# Reshaping a Nanobody Interface, Residue by Residue

The target is an ErfK/YbiS/YcfS/YnhG family protein from Clostridium.

Target sequence: MSLTKEFLCSTGVNGKETPKGTFTVQNKGDWFYTDKYDQGGKYWVGFKGNYLFHSVPFDKEQKKIVDTTLGKPASHGCIRLKVDESKWVYDNVPIGSKVIVK

Starting nanobody, the binder: QVQLVESGGGLVQAGGSLRLSCTASGRTSSIARMAWFRQAPGKEREFLATVLLDTGKTYYMDSVKGRFTISRDKGKNTVYLQMDSLKPEDTAVYYCTAEEKNRPFERYWGQGTQVTVSS

The two are predicted to dock like this:
């Protein structure tokens, strides 16, 4: 197995850690918004319960990135990527793909 | 609110077949996909298969591909899981799920139906 792509990401902060283990892509979508954090994400890909890969977070109107942090913990447990890289995952990683979080 | 009711579980010998059904009721007009999961005792829930309700496109985990078939009726409120060549390791509670488009945090779950495969 050879490396196809490598992306910088951010995972959950202390106390809201991204779960470790082996999971499976179950669902995906082009956008979500949640009132709980007043944030949305583009190009999301779900792998365990409410845990997703998705873009850096956007405001409700999808106009502004509200947190540009990548490379260190920043989320509530989801895995954040640059917008174009999140789109690549969304387009190229099918439902049923294995996800390993170490 | 969406309610999901599974049926069709039971006891079957290894090599046998079962067909599970899941009927959605309530506010079903916004459901975009339905899926099947299972959970064996002491294990986490395992995703098995999904169908997109707008296109009918299906996806399967490798562990069940070729043995299980997810399908839906024309009304889009009922999905089925045809399970063939059953093995004792398929013994689990089987759950139906439904999701609205772009609402990944608000998945609906049925009560589950027991499938027991004896050797």
């Amino acid at each position: 197995m050879s490396l196809t792509k490598e992306f910088l990401c951010s995972t959950g902060v202390n106390g809201k850690e991204t779960p470790k283990g082996t999971f499976t892509v179950q669902n995906k979508g082009d956008w979500f918004y949640t009132d709980k954090y007043d944030q949305g994400g583009k190009y999301w890909v779900g792998f365990k319960g409410n845990y997703l890969f998705h873009s850096v977070p956007f405001d409700k109107e999808q106009k502004k990135i509200v947190d540009t942090t990548l490379g260190k913990p920043a989320s509530h447990g989801c895995i954040r990527l640059k917008v174009d890289e999140s789109k690549w995952v969304y387009d190229n990683v099918p439902i049923g793909s294995k996800v390993i979080v170490k | 609110q969406v309610q999901l009711v599974e049926s069709g579980g039971g006891l079957v010998q290894a090599g046998g077949s079962l067909r599970l059904s899941c009927t959605a009721s309530g506010r079903t007009s916004s459901i975009a996909r339905m899926a099947w999961f299972r959970q064996a005792p002491g294990k986490e829930r395992e995703f098995l298969a999904t169908v997109l309700l707008d296109t009918g496109k299906t996806y399967y985990m490798d562990s069940v591909k070729g043995r299980f078939t997810i399908s839906r009726d024309k009304g889009k409120n009922t999905v089925y899981l045809q399970m063939d060549s059953l093995k004792p390791e398929d013994t689990a509670v089987y759950y139906c799920t439904a999701e609205e488009k772009n609402r990944p945090f608000e998945r609906y779950w049925g009560q589950g139906t027991q499938v027991t495969v004896s050797s």

Nothing here was measured in the laboratory: the structures and the effects on binding all come from a structure prediction model. Residues are numbered sequentially along each chain.

## CDR1 and the CDR3 loop

The first variant, R33Y + F105Y, was made from the starting design, which served as the current lead. Its interface with the target was predicted to bind worse. In the lead, Arg33 of CDR1 packed against the target's Asn27 and its side chain hydrogen-bonded to the backbone of Lys28. Tyr33 kept both contacts and added Ile95. In CDR3, Tyr105 touched the same target residues as Phe105 had: Phe32, Thr34, Asn50 and Leu52. The contacts therefore do not explain the loss, though the added hydroxyl at 105 may have suited this partly greasy site poorly. The lead stayed unchanged.

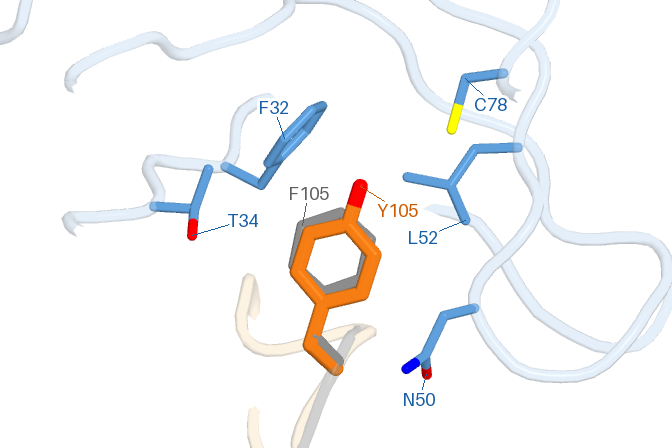
F105Y beside the target's Phe32, Thr34, Asn50 and Leu52, with the old side chain in gray, the new one in orange and the target's residues in blue. These views use one predicted model apiece and draw its polar contacts as dashes; only those that persist from model to model count as bonds in the text.

The next variant placed smaller aliphatic side chains at the same positions, R33L + F105V. Predicted binding to the target was severely impaired, and the model could not settle on a reliable placement for either residue. Leu33 cannot form the hydrogen bond that Arg33 made to Lys28, and Val105 has no aromatic ring to lay against Phe32. Either loss may have contributed, but the pair does not separate them. The lead stayed as it was.

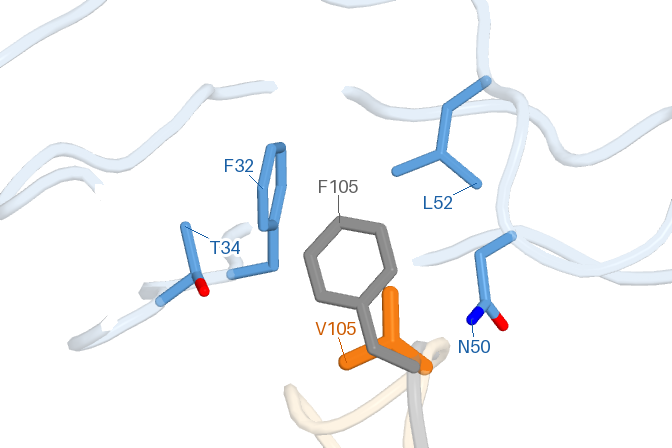
F105V beside the target's Phe32, Thr34, Asn50 and Leu52.

Two other CDR3 positions changed in E99L + N102W. The replacements rendered the binder far less potent at binding the target, by the model's estimate. Glu99 had hydrogen-bonded to and packed against the target's Asn27, while Asn102 had hydrogen-bonded to Asp30 and packed against Trp31. Neither new side chain was placed with confidence. Trp102 is much bulkier than Asn and may not have fitted beside Asp30, but the variant cannot say which replacement did the damage. Neither was carried forward.

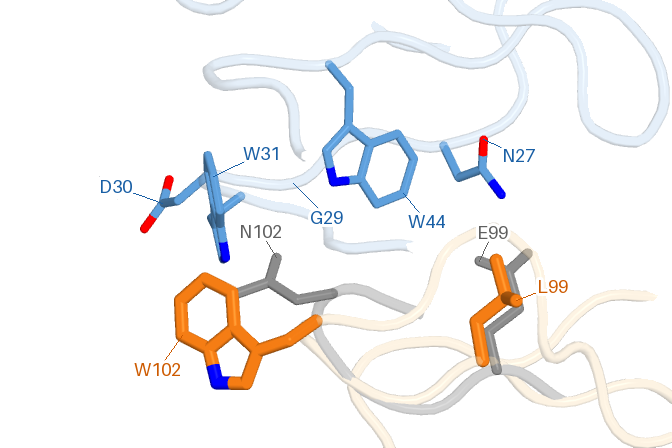
E99L and N102W near the target's Asn27, Asp30, Trp31 and Trp44.

The same two positions received different side chains in E99Q + N102G. For this variant, the predicted strength of binding shrank greatly. Gln99 kept the hydrogen bond to the target's Asn27 but lost the packing. Gly102, with no side chain to offer, made only glancing contact with Trp31, Phe32 and Tyr33, and the bond to Asp30 was gone. Further away, the binder's Arg33 swapped its bond to the Lys28 backbone for packing on Trp44, and Glu44 and Arg107 lost their polar contacts with Lys48 and Gln26. The missing Asn102 side chain is a plausible contributor, not a proven cause. The lead was retained.

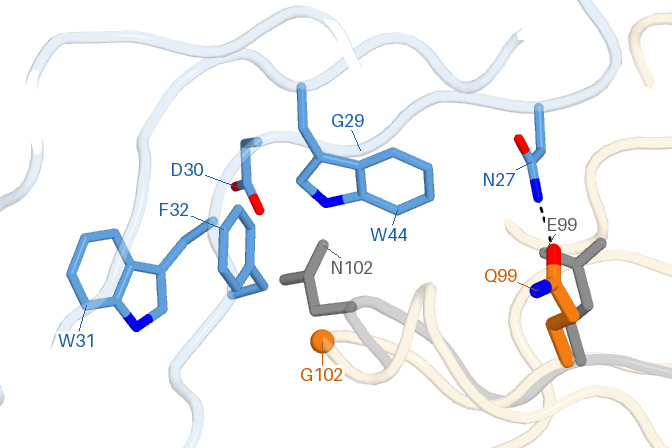
E99Q and N102G near the target's Asn27, Asp30, Trp31 and Phe32.

## Position 33 and the Phe32 site

R33W was then tested alone on the starting design. The variant's engagement with the target likely faded. Trp33 still packed against the target's Asn27, but the side-chain hydrogen bond to the backbone of Lys28 disappeared. Losing that polar anchor may have cost more than the larger aromatic surface returned. Arg33 remained in the lead.

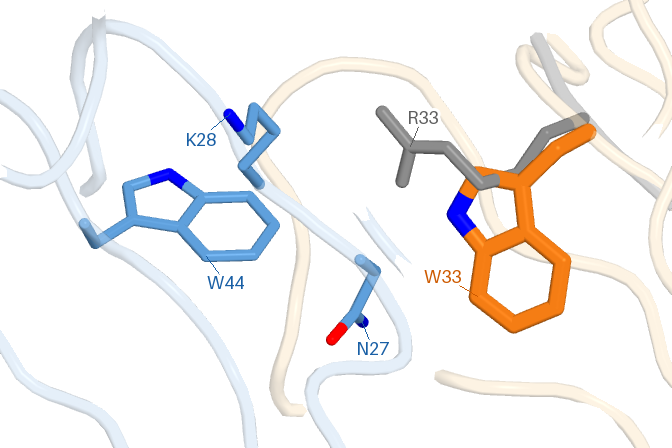
R33W beside the target's Asn27, Lys28 and Trp44.

At the neighboring CDR3 site, P104A trimmed a proline to a methyl group. The variant's interface was predicted to bind the target worse. Ala104 still touched Phe32, Trp44 and Leu52 of the target, just as Pro104 had, but its smaller side chain probably filled the site less well. Contacts shifted elsewhere too: Arg33 moved from Asn27 to Trp44, Glu44 lost its salt bridge with Lys48, and Asn102 gave up its bond to Asp30 for a backbone-to-backbone bond with Tyr33. Pro104 was kept.

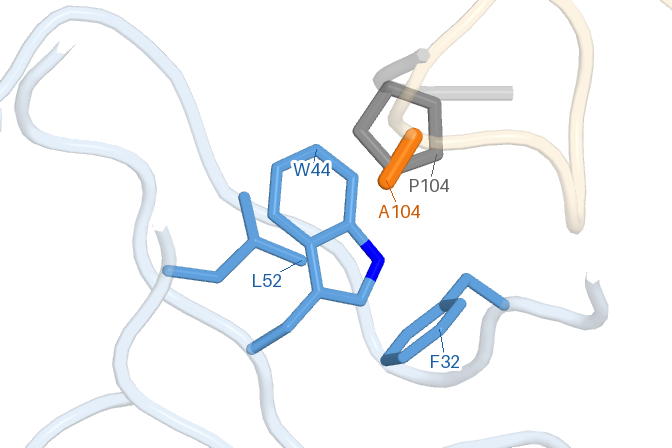
P104A beside the target's Phe32, Trp44 and Leu52.

Larger aromatic groups entered CDR2 and CDR3 together in T50F + F105W. Computed binding to the target was severely impaired, with no dependable placement for either side chain. Thr50 had been a small residue packed against the target's Ile95, and Phe105 had sat among Phe32, Thr34, Asn50 and Leu52. The extra bulk may have exceeded the room available at one site or both. The lead did not change.

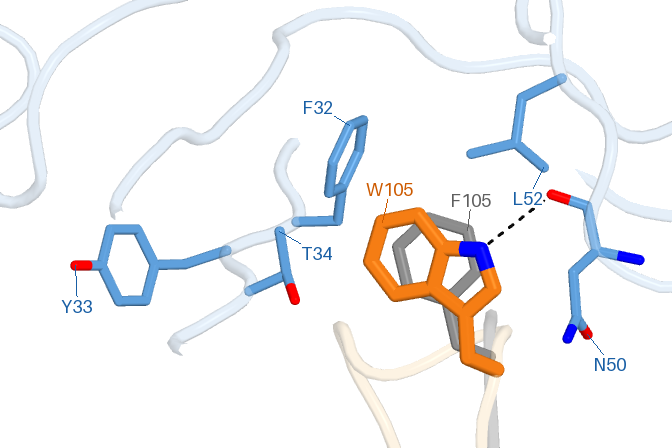
F105W beside the target's Phe32, Thr34, Asn50 and Leu52.

## The surface around Gln26 and Ile95

R33W returned in the next variant, now joined by a CDR2 replacement, as R33W + Y59G. Together they rendered the binder more potent at binding the target, according to the prediction. Trp33 packed against Gln26 and Asn27 and hydrogen-bonded to the backbone of Gln26. Tyr59 had packed against the target's Ile95; Gly59 only grazed Ile95 and Gly96. Nearby, Thr50 gained a hydrogen bond to the Gln26 backbone and packing on that residue, and Phe47 reached Thr24, although Phe37, Met61 and Glu99 each lost a packing contact. Since R33W alone had been predicted to weaken binding, the smaller Gly59 may have given Trp33 room to settle differently. Y59G was not tested alone. Both replacements entered the current lead.

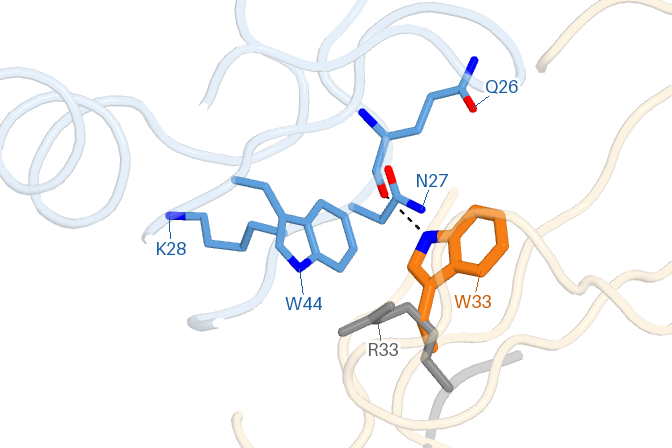
R33W beside the target's Gln26, Asn27, Lys28 and Trp44.

L52D followed in CDR2 of this new lead. For the variant, the predicted strength of binding grew. The binder's Leu52 had packed against the target's Ile95, whereas Asp52 made no lasting contact. The visible gain lay at Trp33, which now packed against Lys28 and Ile95 as well as Asn27 and hydrogen-bonded to the Lys28 backbone. Removing the greasy Leu side chain may have left Ile95 more accessible to Trp33. Asp52 joined Trp33 and Gly59 in the lead.

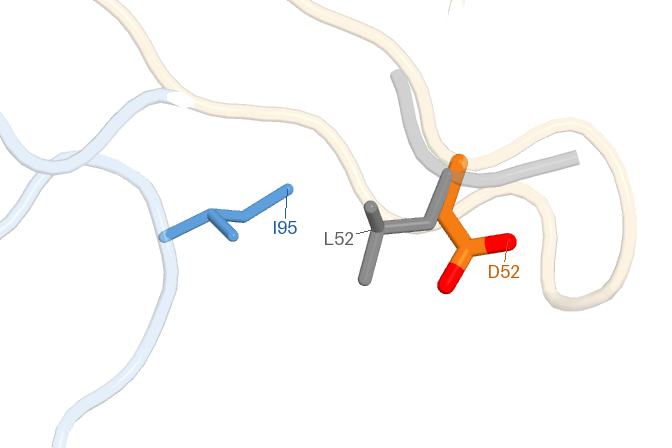
L52D beside the target's Ile95.

## CDR3 across Asn27 and Phe32

E99G + F105L changed two CDR3 contacts at once. The variant's engagement with the target likely faded. Gly99 lost both the hydrogen bond and the packing that Glu99 had made with Asn27. Leu105 still packed against Phe32, Thr34 and Asn50, but no longer against the target's Leu52. Trp33 also lost its contacts with Lys28 and Ile95. Loss of the Glu side chain and of the Phe ring are both reasonable suspects, and the pair cannot rank them. The lead was unchanged.

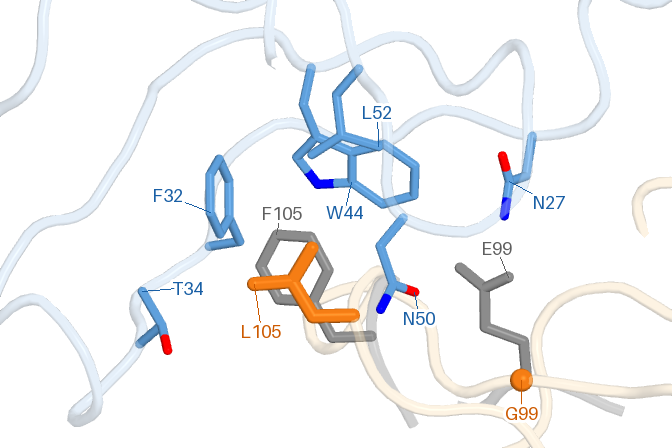
E99G and F105L near the target's Asn27, Phe32, Thr34, Asn50 and Leu52.

F105I then tested position 105 by itself. Its interface was predicted to bind the target far worse. Ile105 retained packing on Phe32, Thr34 and Asn50, and its backbone gained a hydrogen bond to Asn50, but contact with the target's Leu52 was lost. New polar contacts joined Asn102 to Tyr33 and Arg103 to Asp35, while Asp62 lost its salt bridge with Lys98 and Asn102 its bond to the Asp30 backbone. Ile has no aromatic ring, which may matter beside Phe32. Phe105 stayed.

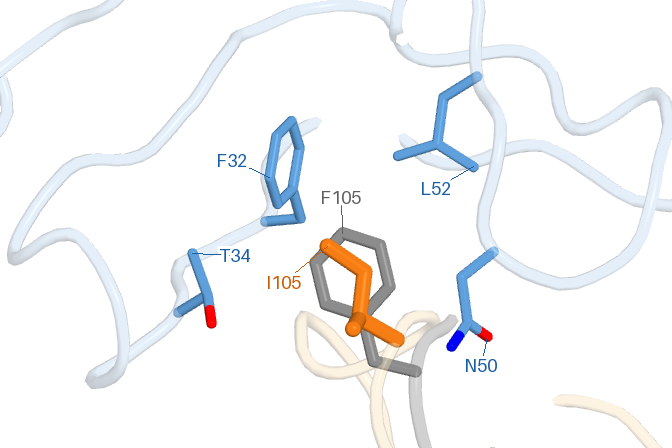
F105I beside the target's Phe32, Thr34, Asn50 and Leu52.

## From Ile95 to Asp30

W33M exchanged the lead's CDR1 aromatic for a flexible, greasy side chain. Predicted binding to the target was impaired. Met33 still packed against Asn27 and Ile95 but lost both Lys28 contacts, the packing and the side-chain hydrogen bond to its backbone. Asn102 also lost its bond to Trp44. Met cannot supply the hydrogen bond that Trp33 made, a likely part of the cost. Trp33 was kept.

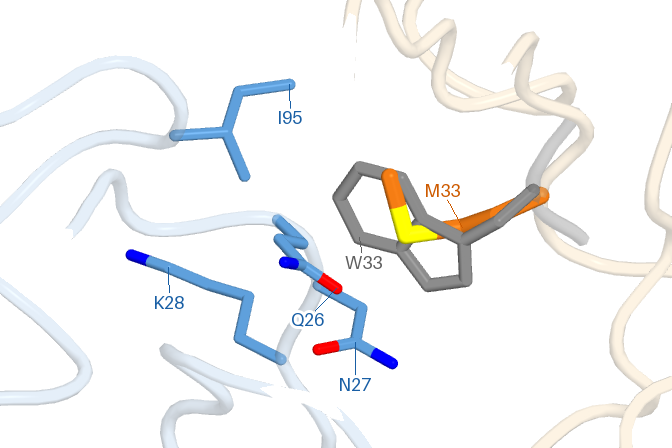
W33M beside the target's Gln26, Asn27, Lys28 and Ile95.

T58V + N102L paired a CDR2 replacement with one in CDR3. The model rendered the binder far less potent at binding the target and gave neither new residue a trustworthy position. Thr58 had made only slight contact with Ile95. Asn102 had been much busier, hydrogen-bonding to Asp30, its backbone and Trp44 while packing against Trp31. Leu102 cannot replace those side-chain hydrogen bonds, which may explain much of the loss, though T58V was not isolated. Neither replacement was adopted.

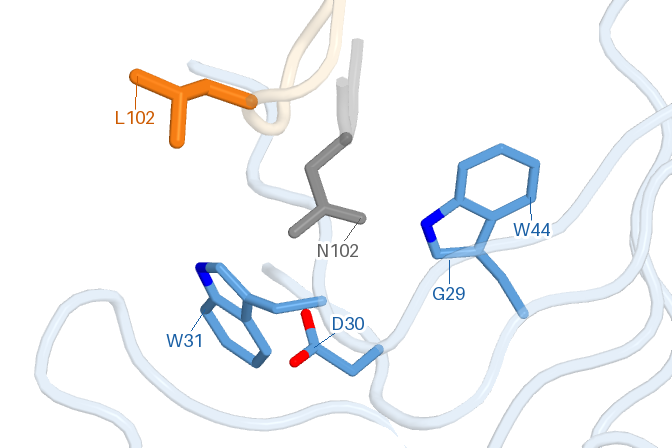
N102L, laid onto the earlier design's pose, near the target's Asp30, Trp31 and Trp44.

G59R put a long, positively charged side chain where the lead had none. For this variant, the predicted strength of binding shrank sharply, and Arg59 had no reliable placement. Gly59 had barely met the target's Ile95 and Gly96. Bulk and charge were probably unwelcome beside greasy Ile95. Gly59 remained.

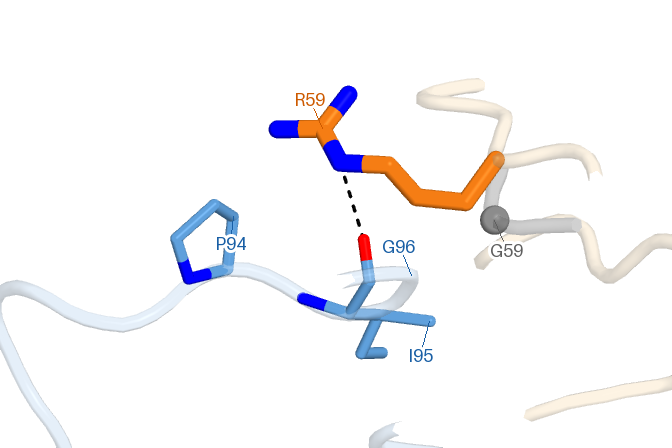
G59R beside the target's Pro94, Ile95 and Gly96.

W33N substituted a small polar side chain in CDR1. The variant's engagement with the target likely faded severely. Asn33 only skimmed Gln26 and Asn27, losing the packing on Lys28 and Ile95 and the bond to the Lys28 backbone. Asn102 lost its bonds to the Asp30 backbone and Trp44. Asn is probably too small to cover the surface that Trp33 had occupied. The lead kept Trp33.

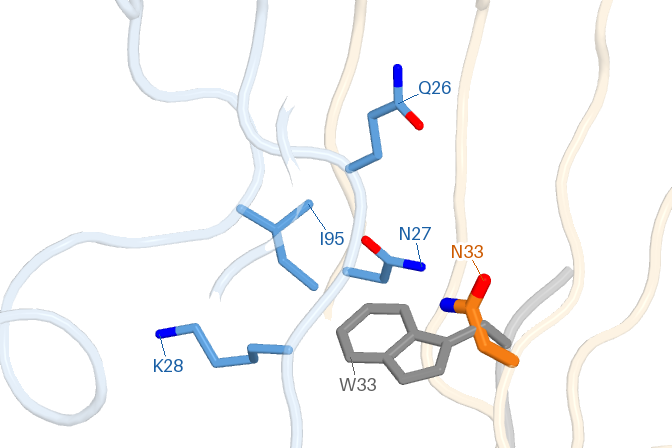
W33N beside the target's Gln26, Asn27, Lys28 and Ile95.

N102F changed the Asp30 contact alone. Its interface was predicted to bind the target far worse, without a confident location for Phe102. The ring could in principle pack near Trp31, but it cannot make the side-chain hydrogen bonds that Asn102 had formed with Asp30 and Trp44. That lost polarity is a likely reason for the decline. Asn102 stayed in the lead.

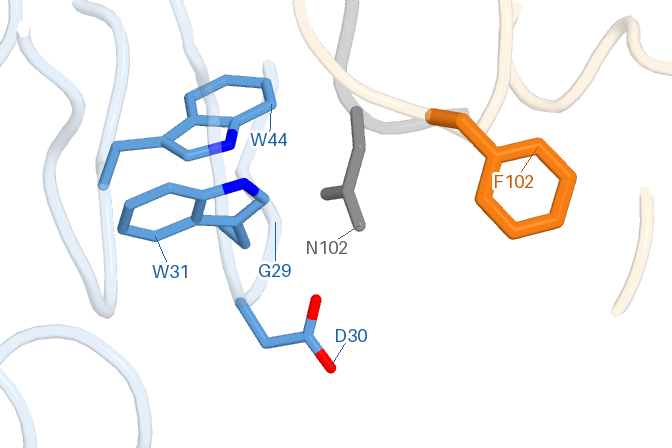
N102F, laid onto the earlier design's pose, near the target's Asp30, Trp31 and Trp44.

E99L + E106D altered two acidic CDR3 residues. Predicted binding to the target was improved. Leu99 kept the packing on Asn27 but gave up Glu99's hydrogen bond; position 106 had no lasting target contact before or after. The contacts do not account for the gain. Removing a charge at 99 may have helped, but E106D was not separated from it. Both replacements were carried forward.

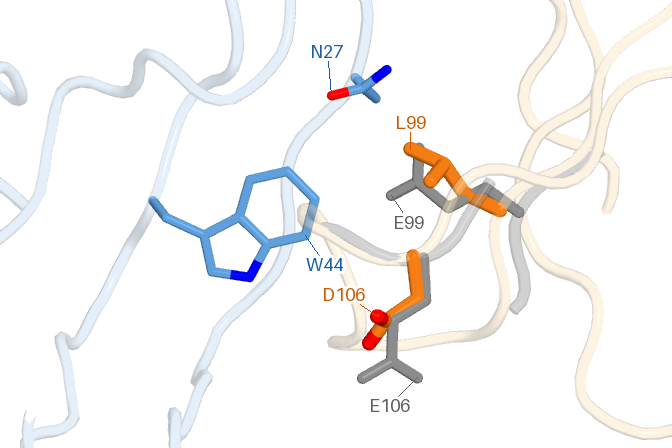
E99L and E106D near the target's Asn27 and Trp44.

## What this target wants from a binder

The last lead, carrying R33W, L52D, Y59G, E99L and E106D, was the best design overall, predicted to bind far better than the starting nanobody.

Final sequence: QVQLVESGGGLVQAGGSLRLSCTASGRTSSIAWMAWFRQAPGKEREFLATVDLDTGKTGYMDSVKGRFTISRDKGKNTVYLQMDSLKPEDTAVYYCTALEKNRPFDRYWGQGTQVTVSS

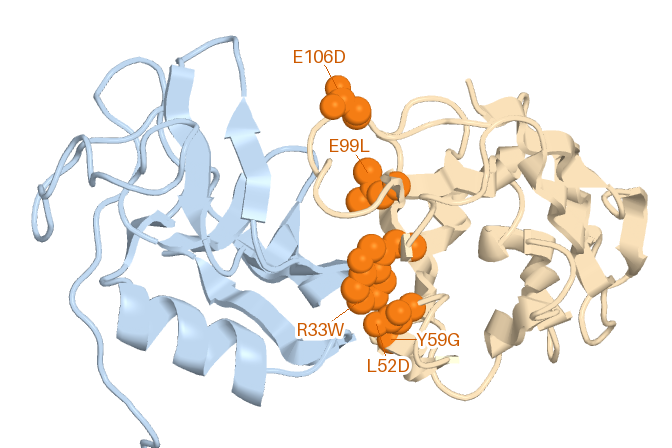
The whole final complex, with the target in pale blue, the binder in pale orange and the side chains that differ from the start as orange spheres.

The predictions favor a broad aromatic at position 33 that also hydrogen-bonds to the Lys28 backbone. Trp met that need only once Gly59 was present; in that setting, Met and Asn were both predicted to be worse. Position 59 favors Gly over Arg, while position 52 accepts Asp without needing a direct contact.

In CDR3, Asn102 should be kept for its hydrogen bonds around Asp30. Phe failed there alone, and Trp, Gly and Leu failed in pairs. Phe105 suits the site formed by Phe32, Thr34, Asn50 and Leu52: Ile was far worse alone, and Tyr, Val, Trp and Leu all appeared in weaker pairs. Pro104 is favored over Ala. Leu99 is promising beside Asn27, but its benefit remains tied to E106D.

The modelled interface also relies on Thr50 at Gln26 and Ile95, Arg107 at Gln26, and Asp62 at Lys98. The predictions advise against bulk or charge at 59, loss of the hydrogen-bonding side chain at 102, and loss of the aromatic ring at 105.